# Antibody substitutions at a Prunus armeniaca PB1 domain-containing protein

The starting design is an antibody Fv whose heavy and light chains meet helices and loops of a PB1 domain-containing protein from Prunus armeniaca. All structures and effects on binding here are computed estimates that have not been tested experimentally.

Target sequence: MCGFRPAGDEAGFSIQMYHNGEIRGNYYVNGSVDWFDYCDKDRMSMTEIDAMVKELGHEGFINYWYNIPGDSFDDGLVKLSEDTDVLDMLVFVPDTRVINIFLEHVLACSQE

Starting design: VH: EVKLVESGGDLVKPGGSLKLSCAASGFTFSDAYMSWVRQTPDKRLEWVATILARSGSTYYPDSVKGRFTISRDNAKNTLYLQIDSLKSEDTAIYFCARVSPTMTFKYWGQGTSVTVSS VL: DIVMTQSPATLSVTPGDRVSLSCRASQTIGDKLHWYQQKSHESPRLLIKFASTLMSGIPSRFSGSGSGSDFTLSINSVEPEDVGVYYCQNARPLSITFGGGTKLEIK

Predicted starting complex, target first:
Amino acid sequence: MCGFRPAGDEAGFSIQMYHNGEIRGNYYVNGSVDWFDYCDKDRMSMTEIDAMVKELGHEGFINYWYNIPGDSFDDGLVKLSEDTDVLDMLVFVPDTRVINIFLEHVLACSQE
Amino acid sequence: EVKLVESGGDLVKPGGSLKLSCAASGFTFSDAYMSWVRQTPDKRLEWVATILARSGSTYYPDSVKGRFTISRDNAKNTLYLQIDSLKSEDTAIYFCARVSPTMTFKYWGQGTSVTVSS
Amino acid sequence: DIVMTQSPATLSVTPGDRVSLSCRASQTIGDKLHWYQQKSHESPRLLIKFASTLMSGIPSRFSGSGSGSDFTLSINSVEPEDVGVYYCQNARPLSITFGGGTKLEIK
């Protein structure tokens, strides 16, 4: 379990991870959010994000998306699939201490 | 309506300095990432500066780093570009632009003309 | 820096023609590419974001394709108002670069 340290932890950034829902227009609906504190921008990669997703109990084919809090999905939702996407995302950490990640659970065509 | 109006372009000598301004309206300026993009006489577009909304962090390409300074005054809804040690290759139309976190430039001003001539 | 190379430099066409404008990145950039149109005496106008997503209010004759390092803007039936210069933009944060442009003109 990713640990949360209460008040006074200003050393890094946090991820709010939205999961078990779906992206509909400008909203993530029918899901829940869990957050991960103590993220070190100098050590963040897809491996760390995958580990967070596994900690929440999710497996299978999942697309990841991120945005900066306050941005609409139209202009601010970005797919996160490789380490260069993570580096690009981290450019915005000085402007926000929080980044939103949205899990898109992909159904195989035979699952419908 | 989003509106961006640049001013301060002029004819200047090499080695001189110039400060450009951009008056912004129609959006919450303090939440917006802002950039300067210039268009040289051969019609090439060149990004020259970005300032983030909250942190005020600034970023420049190597070609202008050390000579250009982007700044903002959120109380006046105004973006600035200070250009020092002007060179002939700085001759361009300078656009103020609102930039999204996805690096889209959806809103542009009309530009202000800077000419550097000996 | 990621160099964006556009070709051809100039494209002379007849109204109704289908045209394709090429943009090549010197490094892979995934789908992080935007297209702009600039008409004479105007500021640039965003046409397409993320290689293929058409912006609201842009005519459906415009489309974009490609990923990685090779990208194409297509106009399936050119109209006289499409005259202008088209720019591709590498959209990776804080390493922003533009292509040299393709000028579209009517014969």
């Amino acid at each position: 379990m990713c640990g949360f340290r209460p008040a006074g932890d200003e050393a890094g950034f946090s991820i709010q991870m939205y999961h078990n829902g779906e992206i509909r227009g400008n909203y993530y609906v029918n899901g829940s959010v869990d957050w991960f504190d103590y993220c070190d921008k100098d050590r963040m990669s897809m491996t760390e994000i995958d580990a967070m997703v596994k900690e929440l109990g999710h497996e299978g084919f999942i697309n990841y998306w991120y945005n900066i809090p306050g941005d609409s999905f139209d202009d601010g939702l970005v797919k996160l699939s490789e380490d260069t996407d993570v580096l690009d995302m981290l450019v915005f950490v000085p402007d926000t201490r929080v980044i939103n990640i949205f899990l898109e659970h992909v159904l195989a065509c035979s699952q419908e | 309506e989003v509106k961006l109006v640049e001013s301060g372009g002029d004819l200047v000598k090499p080695g001189g300095s110039l400060k450009l301004s951009c008056a912004a309206s129609g959006f919450t300026f303090s939440d917006a990432y802002m950039s300067w993009v210039r268009q040289t006489p051969d019609k090439r577009l060149e990004w020259v500066a970005t300032i983030l909304a909250r942190s005020g962090s600034t970023y420049y390409p190597d070609s202008v780093k050390g000579r250009f300074t982007i700044s903002r005054d959120n109380a006046k809804n105004t973006l600035y570009l200070q250009i020092d040690s002007l060179k002939s290759e700085d001759t361009a139309i300078y656009f103020c632009a609102r930039v999204s976190p996805t690096m889209t430039f959806k809103y542009w001003g009309q530009g202000t003309s800077v000419t550097v001539s000996s | 820096d990621i160099v964006m190379t556009q070709s051809p430099a100039t494209l002379s066409v007849t109204p109704g023609d289908r045209v394709s404008l090429s943009c090549r990145a010197s490094q892979t950039i995934g789908d992080k590419l935007h297209w702009y149109q600039q008409k004479s005496h105007e500021s640039p106008r965003l046409l397409i974001k993320f290689a293929s997503t058409l912006m609201s209010g842009i005519p459906s004759r415009f489309s974009g394709s490609g990923s990685g390092s090779d990208f194409t803007l297509s106009i399936n039936s050119v109209e006289p108002e499409d005259v202008g210069v088209y720019y591709c933009q590498n959209a990776r944060p804080l390493s922003i670069t533009f292509g040299g442009g393709t000028k579209l003109e009517i014969k």

Numbering runs sequentially along each chain. Binder residues are marked heavy or light; all others belong to the target.

Heavy CDR-H2 gathers around Asp95, with packing from heavy Leu52, hydrogen bonds from heavy Ala53, Arg54 and Ser55, and a salt bridge from heavy Arg54. Heavy Tyr33, Pro101 and Met103 lie against Phe92. Light Lys32 pairs with Asp85 and Asp88, light Arg92 with Asp88, and light Pro93 and Leu94 cover Val91.

## Mutant 1

Problem: What happens on changing heavy leucine 52 to aspartate and heavy arginine 54 to lysine?

Solution: The mutant comes out far behind the starting design in the prediction. Both original CDR-H2 residues contact Asp95, and their replacements yield no reliable pose. The new carboxylate may repel Asp95, though the substitutions are not tested separately.

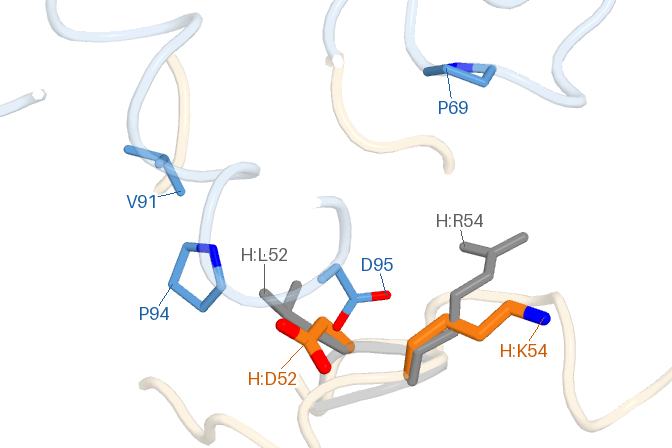
Heavy Asp52 and Lys54 near target Pro94 and Asp95, with old side chains gray, new ones orange and target residues blue. These views use one predicted model apiece and draw its polar contacts as dashes; some don't hold up in repeat predictions, and the text doesn't count them.

## Mutant 2

Problem: How does heavy leucine 52 to arginine fare with heavy serine 55 to isoleucine?

Solution: The pair is predicted to weaken binding greatly. Its placement is uncertain. Arginine puts a long, charged group where leucine packs, while isoleucine lacks the hydroxyl that heavy Ser55 offers Asp95. Either could contribute.

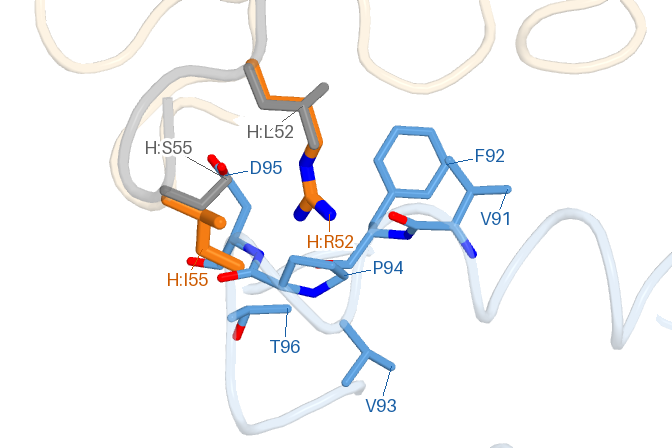
Heavy Arg52 and Ile55 near target Phe92, Pro94 and Asp95.

## Mutant 3

Problem: What does heavy leucine 52 to asparagine do alone?

Solution: It ranks lower than the starting design. The model cannot place it reliably. Asparagine is close to leucine in size but polar, suggesting that the packing against Asp95 benefits from a nonpolar side chain.

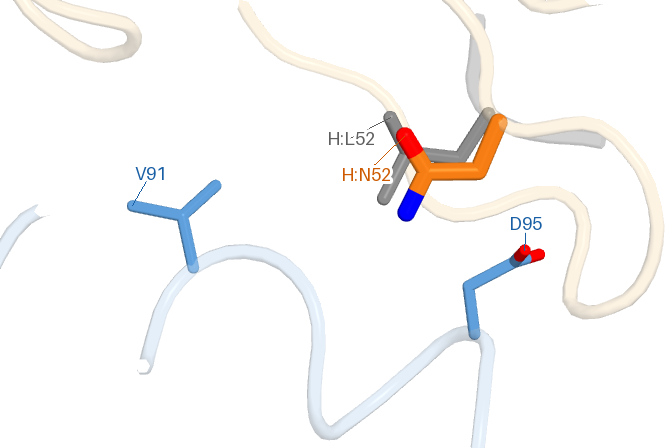
Heavy Asn52 with target Val91 and Asp95.

## Mutant 4

Problem: What follows from heavy threonine 102 to glycine plus light phenylalanine 50 to tyrosine?

Solution: The mutant is far inferior by the score. Originally, heavy Thr102 hydrogen-bonds to the Asp75 backbone and packs against Gly76, while light Phe50 grazes Leu77 and Val78. No dependable pose emerges. Glycine may loosen CDR-H3, or the added hydroxyl may suit those nonpolar neighbours poorly.

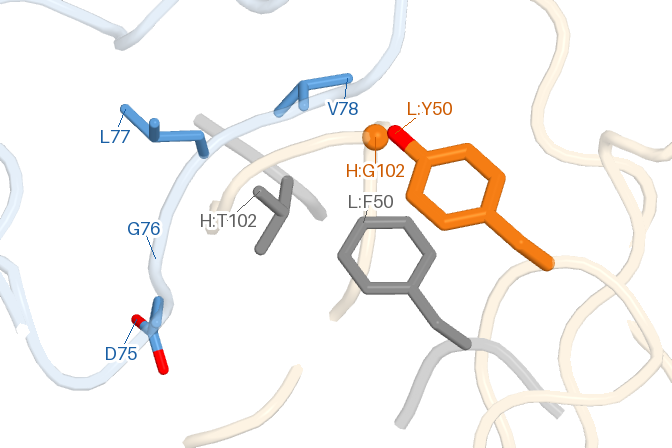
Heavy Gly102 and light Tyr50 with target Asp75, Gly76, Leu77 and Val78.

## Mutant 5

Problem: What is the effect of heavy alanine 53 to glycine?

Solution: It comes out about level in the prediction and is not kept. Glycine makes no steady contact, and the backbone hydrogen bonds from heavy positions 53 and 54 to Asp95 disappear. The contacts do not explain why this costs so little.

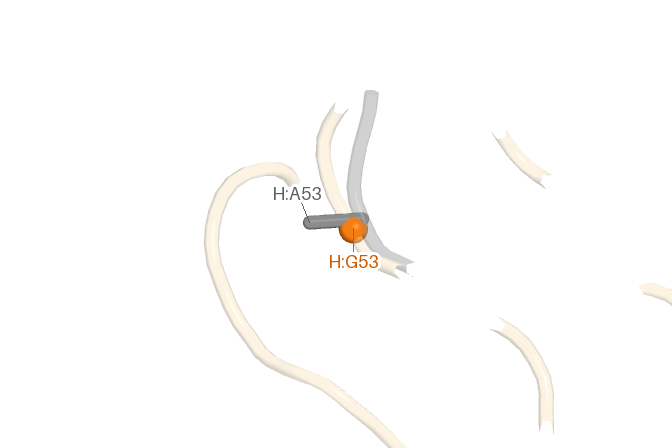
Heavy alanine 53 to glycine, with no target residue close enough to draw.

## Mutant 6

Problem: How does heavy leucine 52 to arginine perform by itself?

Solution: It is expected to hurt badly. No reliable pose replaces leucine's packing on Asp95, despite arginine's complementary charge. With acidic, neutral polar and basic replacements all in lower-ranked mutants, this position probably favors compact, nonpolar packing.

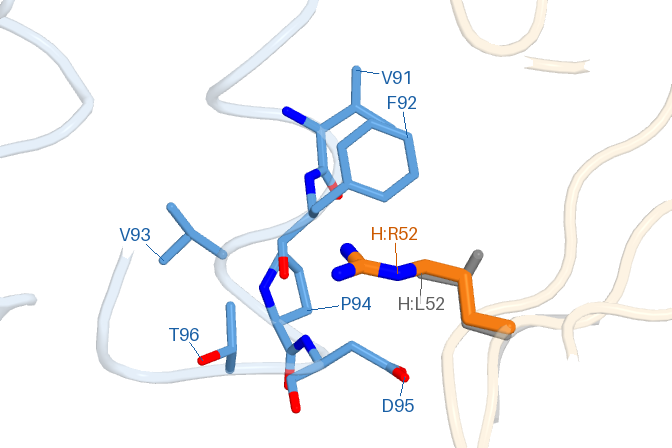
Heavy Arg52 near target Val91, Phe92 and Asp95.

## Mutant 7

Problem: What comes of heavy alanine 53 to tyrosine with heavy threonine 102 to asparagine?

Solution: The combination ranks much lower. Its pose is unresolved. A large ring might disturb the CDR-H2 backbone beside Asp95, and asparagine might not reproduce threonine's fit against Asp75 and Gly76. Their separate effects are unknown.

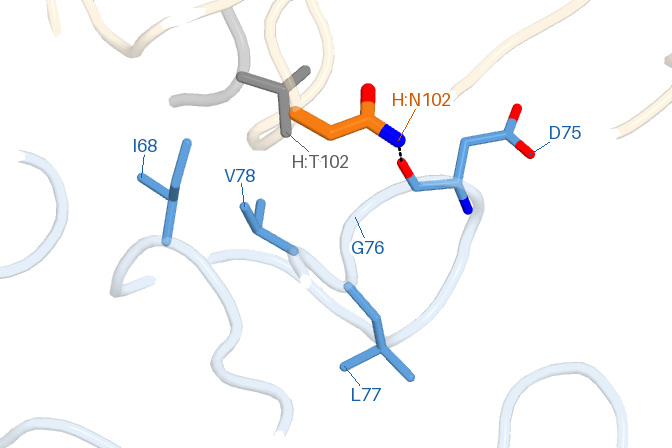
Heavy Asn102 with target Ile68, Asp75, Gly76 and Val78.

## Mutant 8

Problem: What does heavy tyrosine 33 to phenylalanine change?

Solution: Binding is predicted to weaken. The original CDR-H1 residue packs on Phe92, but the mutant has no trustworthy pose. Only the hydroxyl is removed, so it seems to matter, although the starting contacts do not show why.

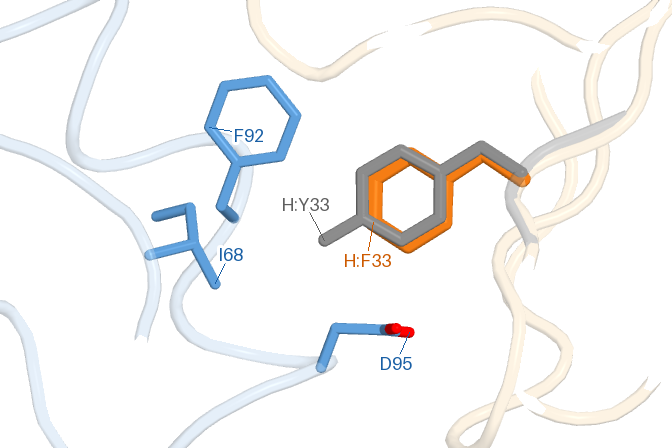
Heavy Phe33 near target Ile68, Phe92 and Asp95.

## Mutant 9

Problem: How do heavy tyrosine 33 to isoleucine and heavy serine 55 to glutamate fare together?

Solution: They come out behind in the prediction. The model settles on no clear placement. Isoleucine removes the ring and hydroxyl near Phe92, while glutamate replaces a hydrogen-bond donor to Asp95 with a like charge. Either might be responsible.

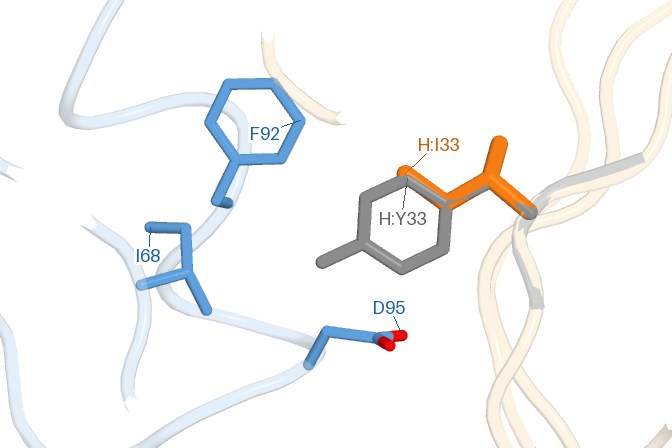
Heavy Ile33 near target Ile68, Phe92 and Asp95.

## Mutant 10

Problem: What results from heavy serine 55 to lysine plus light lysine 32 to arginine?

Solution: The mutant is about equal by the score and is not carried forward. Heavy Lys55 keeps the backbone hydrogen bond to Asp95, loses serine's other contacts and approaches the like-charged Arg97. Light Arg32 keeps the Asp88 salt bridge, loses Asp85 and hydrogen-bonds to Tyr66.

Elsewhere, heavy Ser100 engages Asp75 and heavy Thr102 packs on Val78, while light Lys49 releases the Asp74 backbone. Gains and losses may cancel.

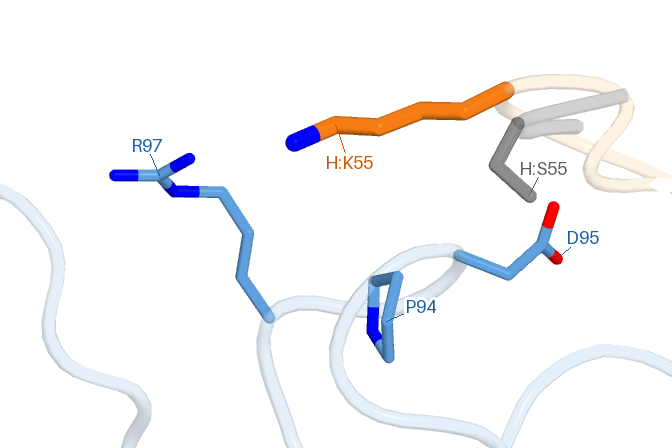
Heavy Lys55 with target Pro94, Asp95 and Arg97.

## Mutant 11

Problem: What about heavy serine 100 to asparagine with light lysine 32 to tyrosine?

Solution: A large loss of binding is predicted. The pose is uncertain. Heavy Ser100 only brushes Asp75, whereas light Lys32 forms salt bridges with Asp85 and Asp88 that tyrosine cannot. Lost charge is a plausible cause, but asparagine may also contribute.

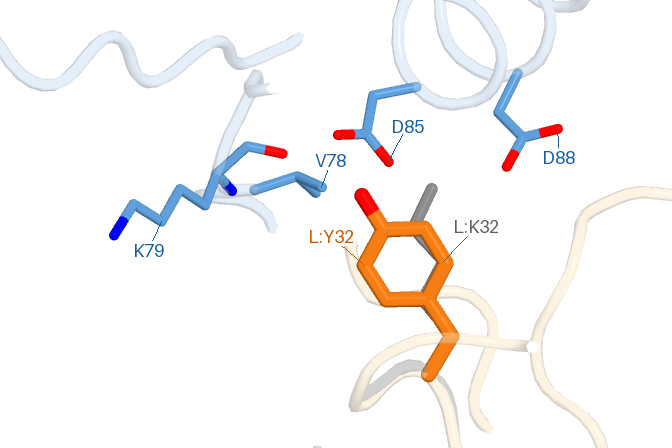
Light Tyr32 near target Val78, Lys79, Asp85 and Asp88.

## Mutant 12

Problem: How does heavy tyrosine 33 to lysine compare?

Solution: It ranks far below the starting design. No credible pose is found. A flexible, charged chain is probably a poor partner for Phe92; given the phenylalanine result, this site seems to favor tyrosine's ring and hydroxyl together.

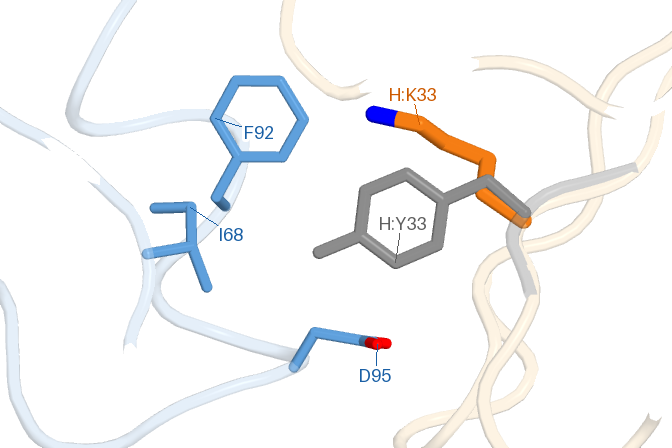
Heavy Lys33 near target Ile68, Phe92 and Asp95.

## Mutant 13

Problem: What happens with heavy serine 55 to arginine and heavy proline 101 to lysine?

Solution: The pair is inferior by the score. It cannot be placed with confidence. Arginine gives up serine's hydroxyl at Asp95 and might repel Arg97. Lysine could pair with Asp71 but may pack less well than proline on Ile68 and Phe92. Neither effect is isolated.

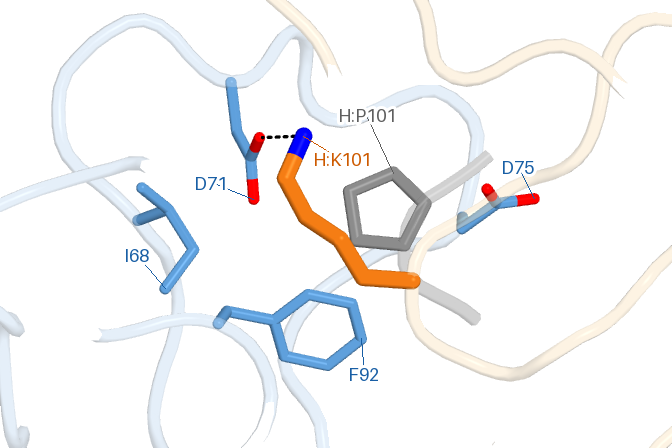
Heavy Lys101 with target Ile68, Asp71, Asp75 and Phe92.

## Mutant 14

Problem: What is the effect of light arginine 92 to isoleucine?

Solution: It is expected to hurt. The original CDR-L3 residue forms a salt bridge with Asp88, which isoleucine cannot make, and the mutant's pose is unreliable. This acidic helix appears to favor a positive partner.

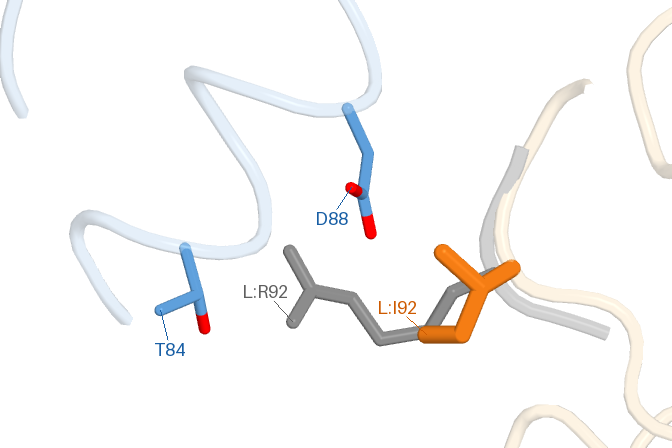
Light Ile92 with target Thr84 and Asp88.

## Mutant 15

Problem: How does heavy arginine 54 to lysine fare with heavy proline 101 to histidine?

Solution: The mutant comes out far ahead in the prediction and becomes the best design so far, with both substitutions carried forward. Heavy His101 retains proline's packing on Ile68, Asp71 and Phe92, reaches Asn67, and hydrogen-bonds to Asp71 and the Gly76 backbone. Heavy Lys54 keeps only the backbone hydrogen bond to Asp95.

Heavy Ser100 now packs on Asp75, and light Lys32 trades its Asp88 salt bridge for contacts with Val78 and the Lys79 backbone. A ring that both packs and hydrogen-bonds plausibly suits this partly polar site, but neither substitution is tested alone.

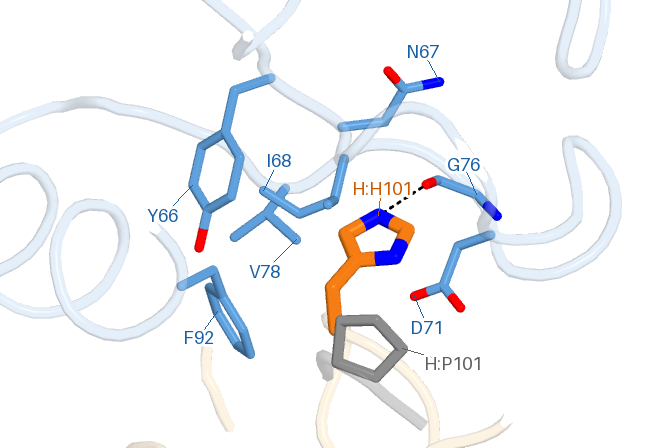
Heavy His101 with target Asn67, Ile68, Asp71, Gly76 and Phe92.

## Mutant 16

Problem: What does heavy methionine 103 to isoleucine do in this background?

Solution: It is predicted to strengthen binding and is kept in the best design so far. Methionine packs on Phe92, whereas isoleucine scarcely reaches it, and light Pro93 also loses its Phe92 contact. The contacts do not explain the gain; the branched side chain might steady CDR-H3.

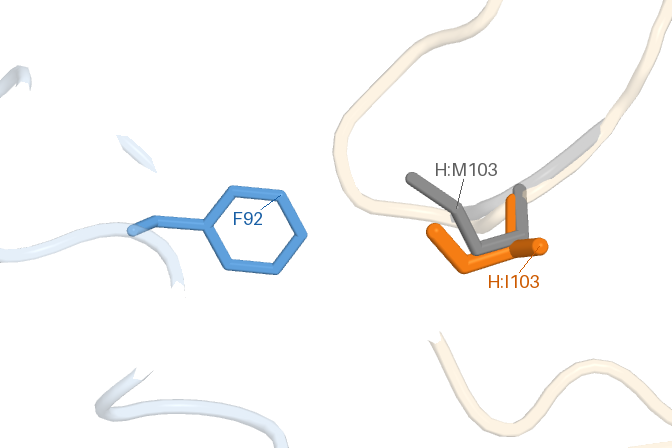
Heavy Ile103 with target Phe92.

## Mutant 17

Problem: What follows from light phenylalanine 50 to aspartate?

Solution: It ranks much lower than the best design so far and is dropped. The CDR-L2 ring packs on Val78, while aspartate only skims Leu77. Heavy Ser100 loses its Asp75 packing and light Lys32 its Lys79 bond, though the latter regains Asp88 and heavy Thr102 packs on Gly76. A carboxylate probably suits this nonpolar patch poorly.

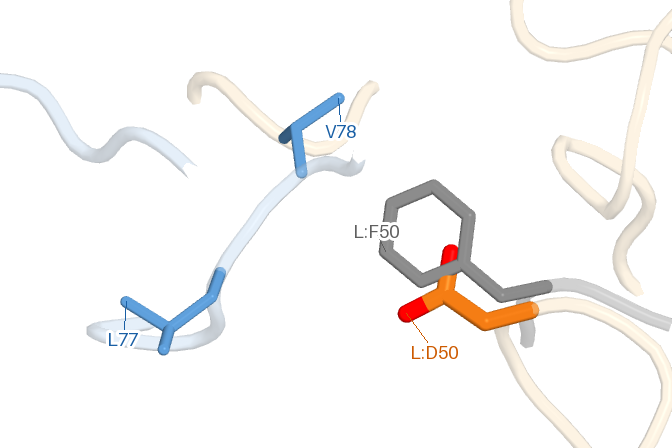
Light Asp50 with target Leu77 and Val78.

## The overall best design

Mutant 16 is the best overall, ranking far above the start with a confidently predicted interface. It carries heavy arginine 54 to lysine, proline 101 to histidine and methionine 103 to isoleucine.

Final design: VH: EVKLVESGGDLVKPGGSLKLSCAASGFTFSDAYMSWVRQTPDKRLEWVATILAKSGSTYYPDSVKGRFTISRDNAKNTLYLQIDSLKSEDTAIYFCARVSHTITFKYWGQGTSVTVSS VL: DIVMTQSPATLSVTPGDRVSLSCRASQTIGDKLHWYQQKSHESPRLLIKFASTLMSGIPSRFSGSGSGSDFTLSINSVEPEDVGVYYCQNARPLSITFGGGTKLEIK

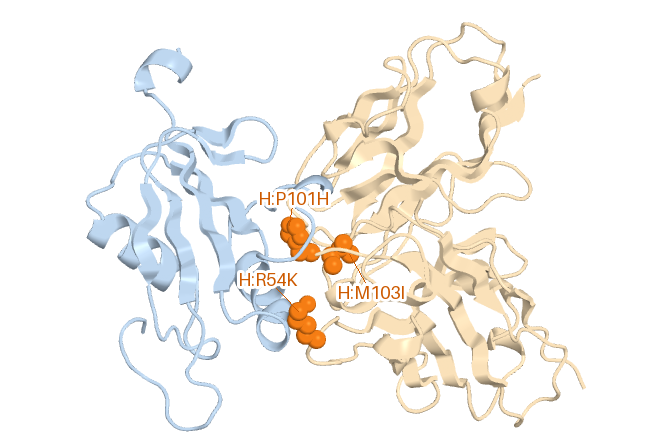
The final complex, with the target pale blue, the binder pale orange and changed side chains as orange spheres.

## What does this target want from a binder?

Around Phe92 and Asp95, the predictions favor tyrosine at heavy 33 and nonpolar leucine at heavy 52. The backbone of heavy 53 to 55 and the small heavy Ser55 side chain supply hydrogen bonds to Asp95, and the best design manages without a salt bridge there.

In CDR-H3, they favor histidine at heavy 101, packing on Ile68 and Phe92 and bonding to Asp71 and Gly76, although its gain is seen only alongside heavy Lys54. Small polar residues at heavy 100 and 102 meet Asp75, and isoleucine is preferred to methionine at heavy 103.

On the light chain, they favor positive side chains at 32 and 92 facing Asp85 and Asp88, with phenylalanine at 50 against Val78. Light Pro93 and Leu94, never varied, cover Val91.

The predictions argue against polar or charged residues at heavy 52, replacing heavy Tyr33, removing the charge at light 92, and an acid at light 50.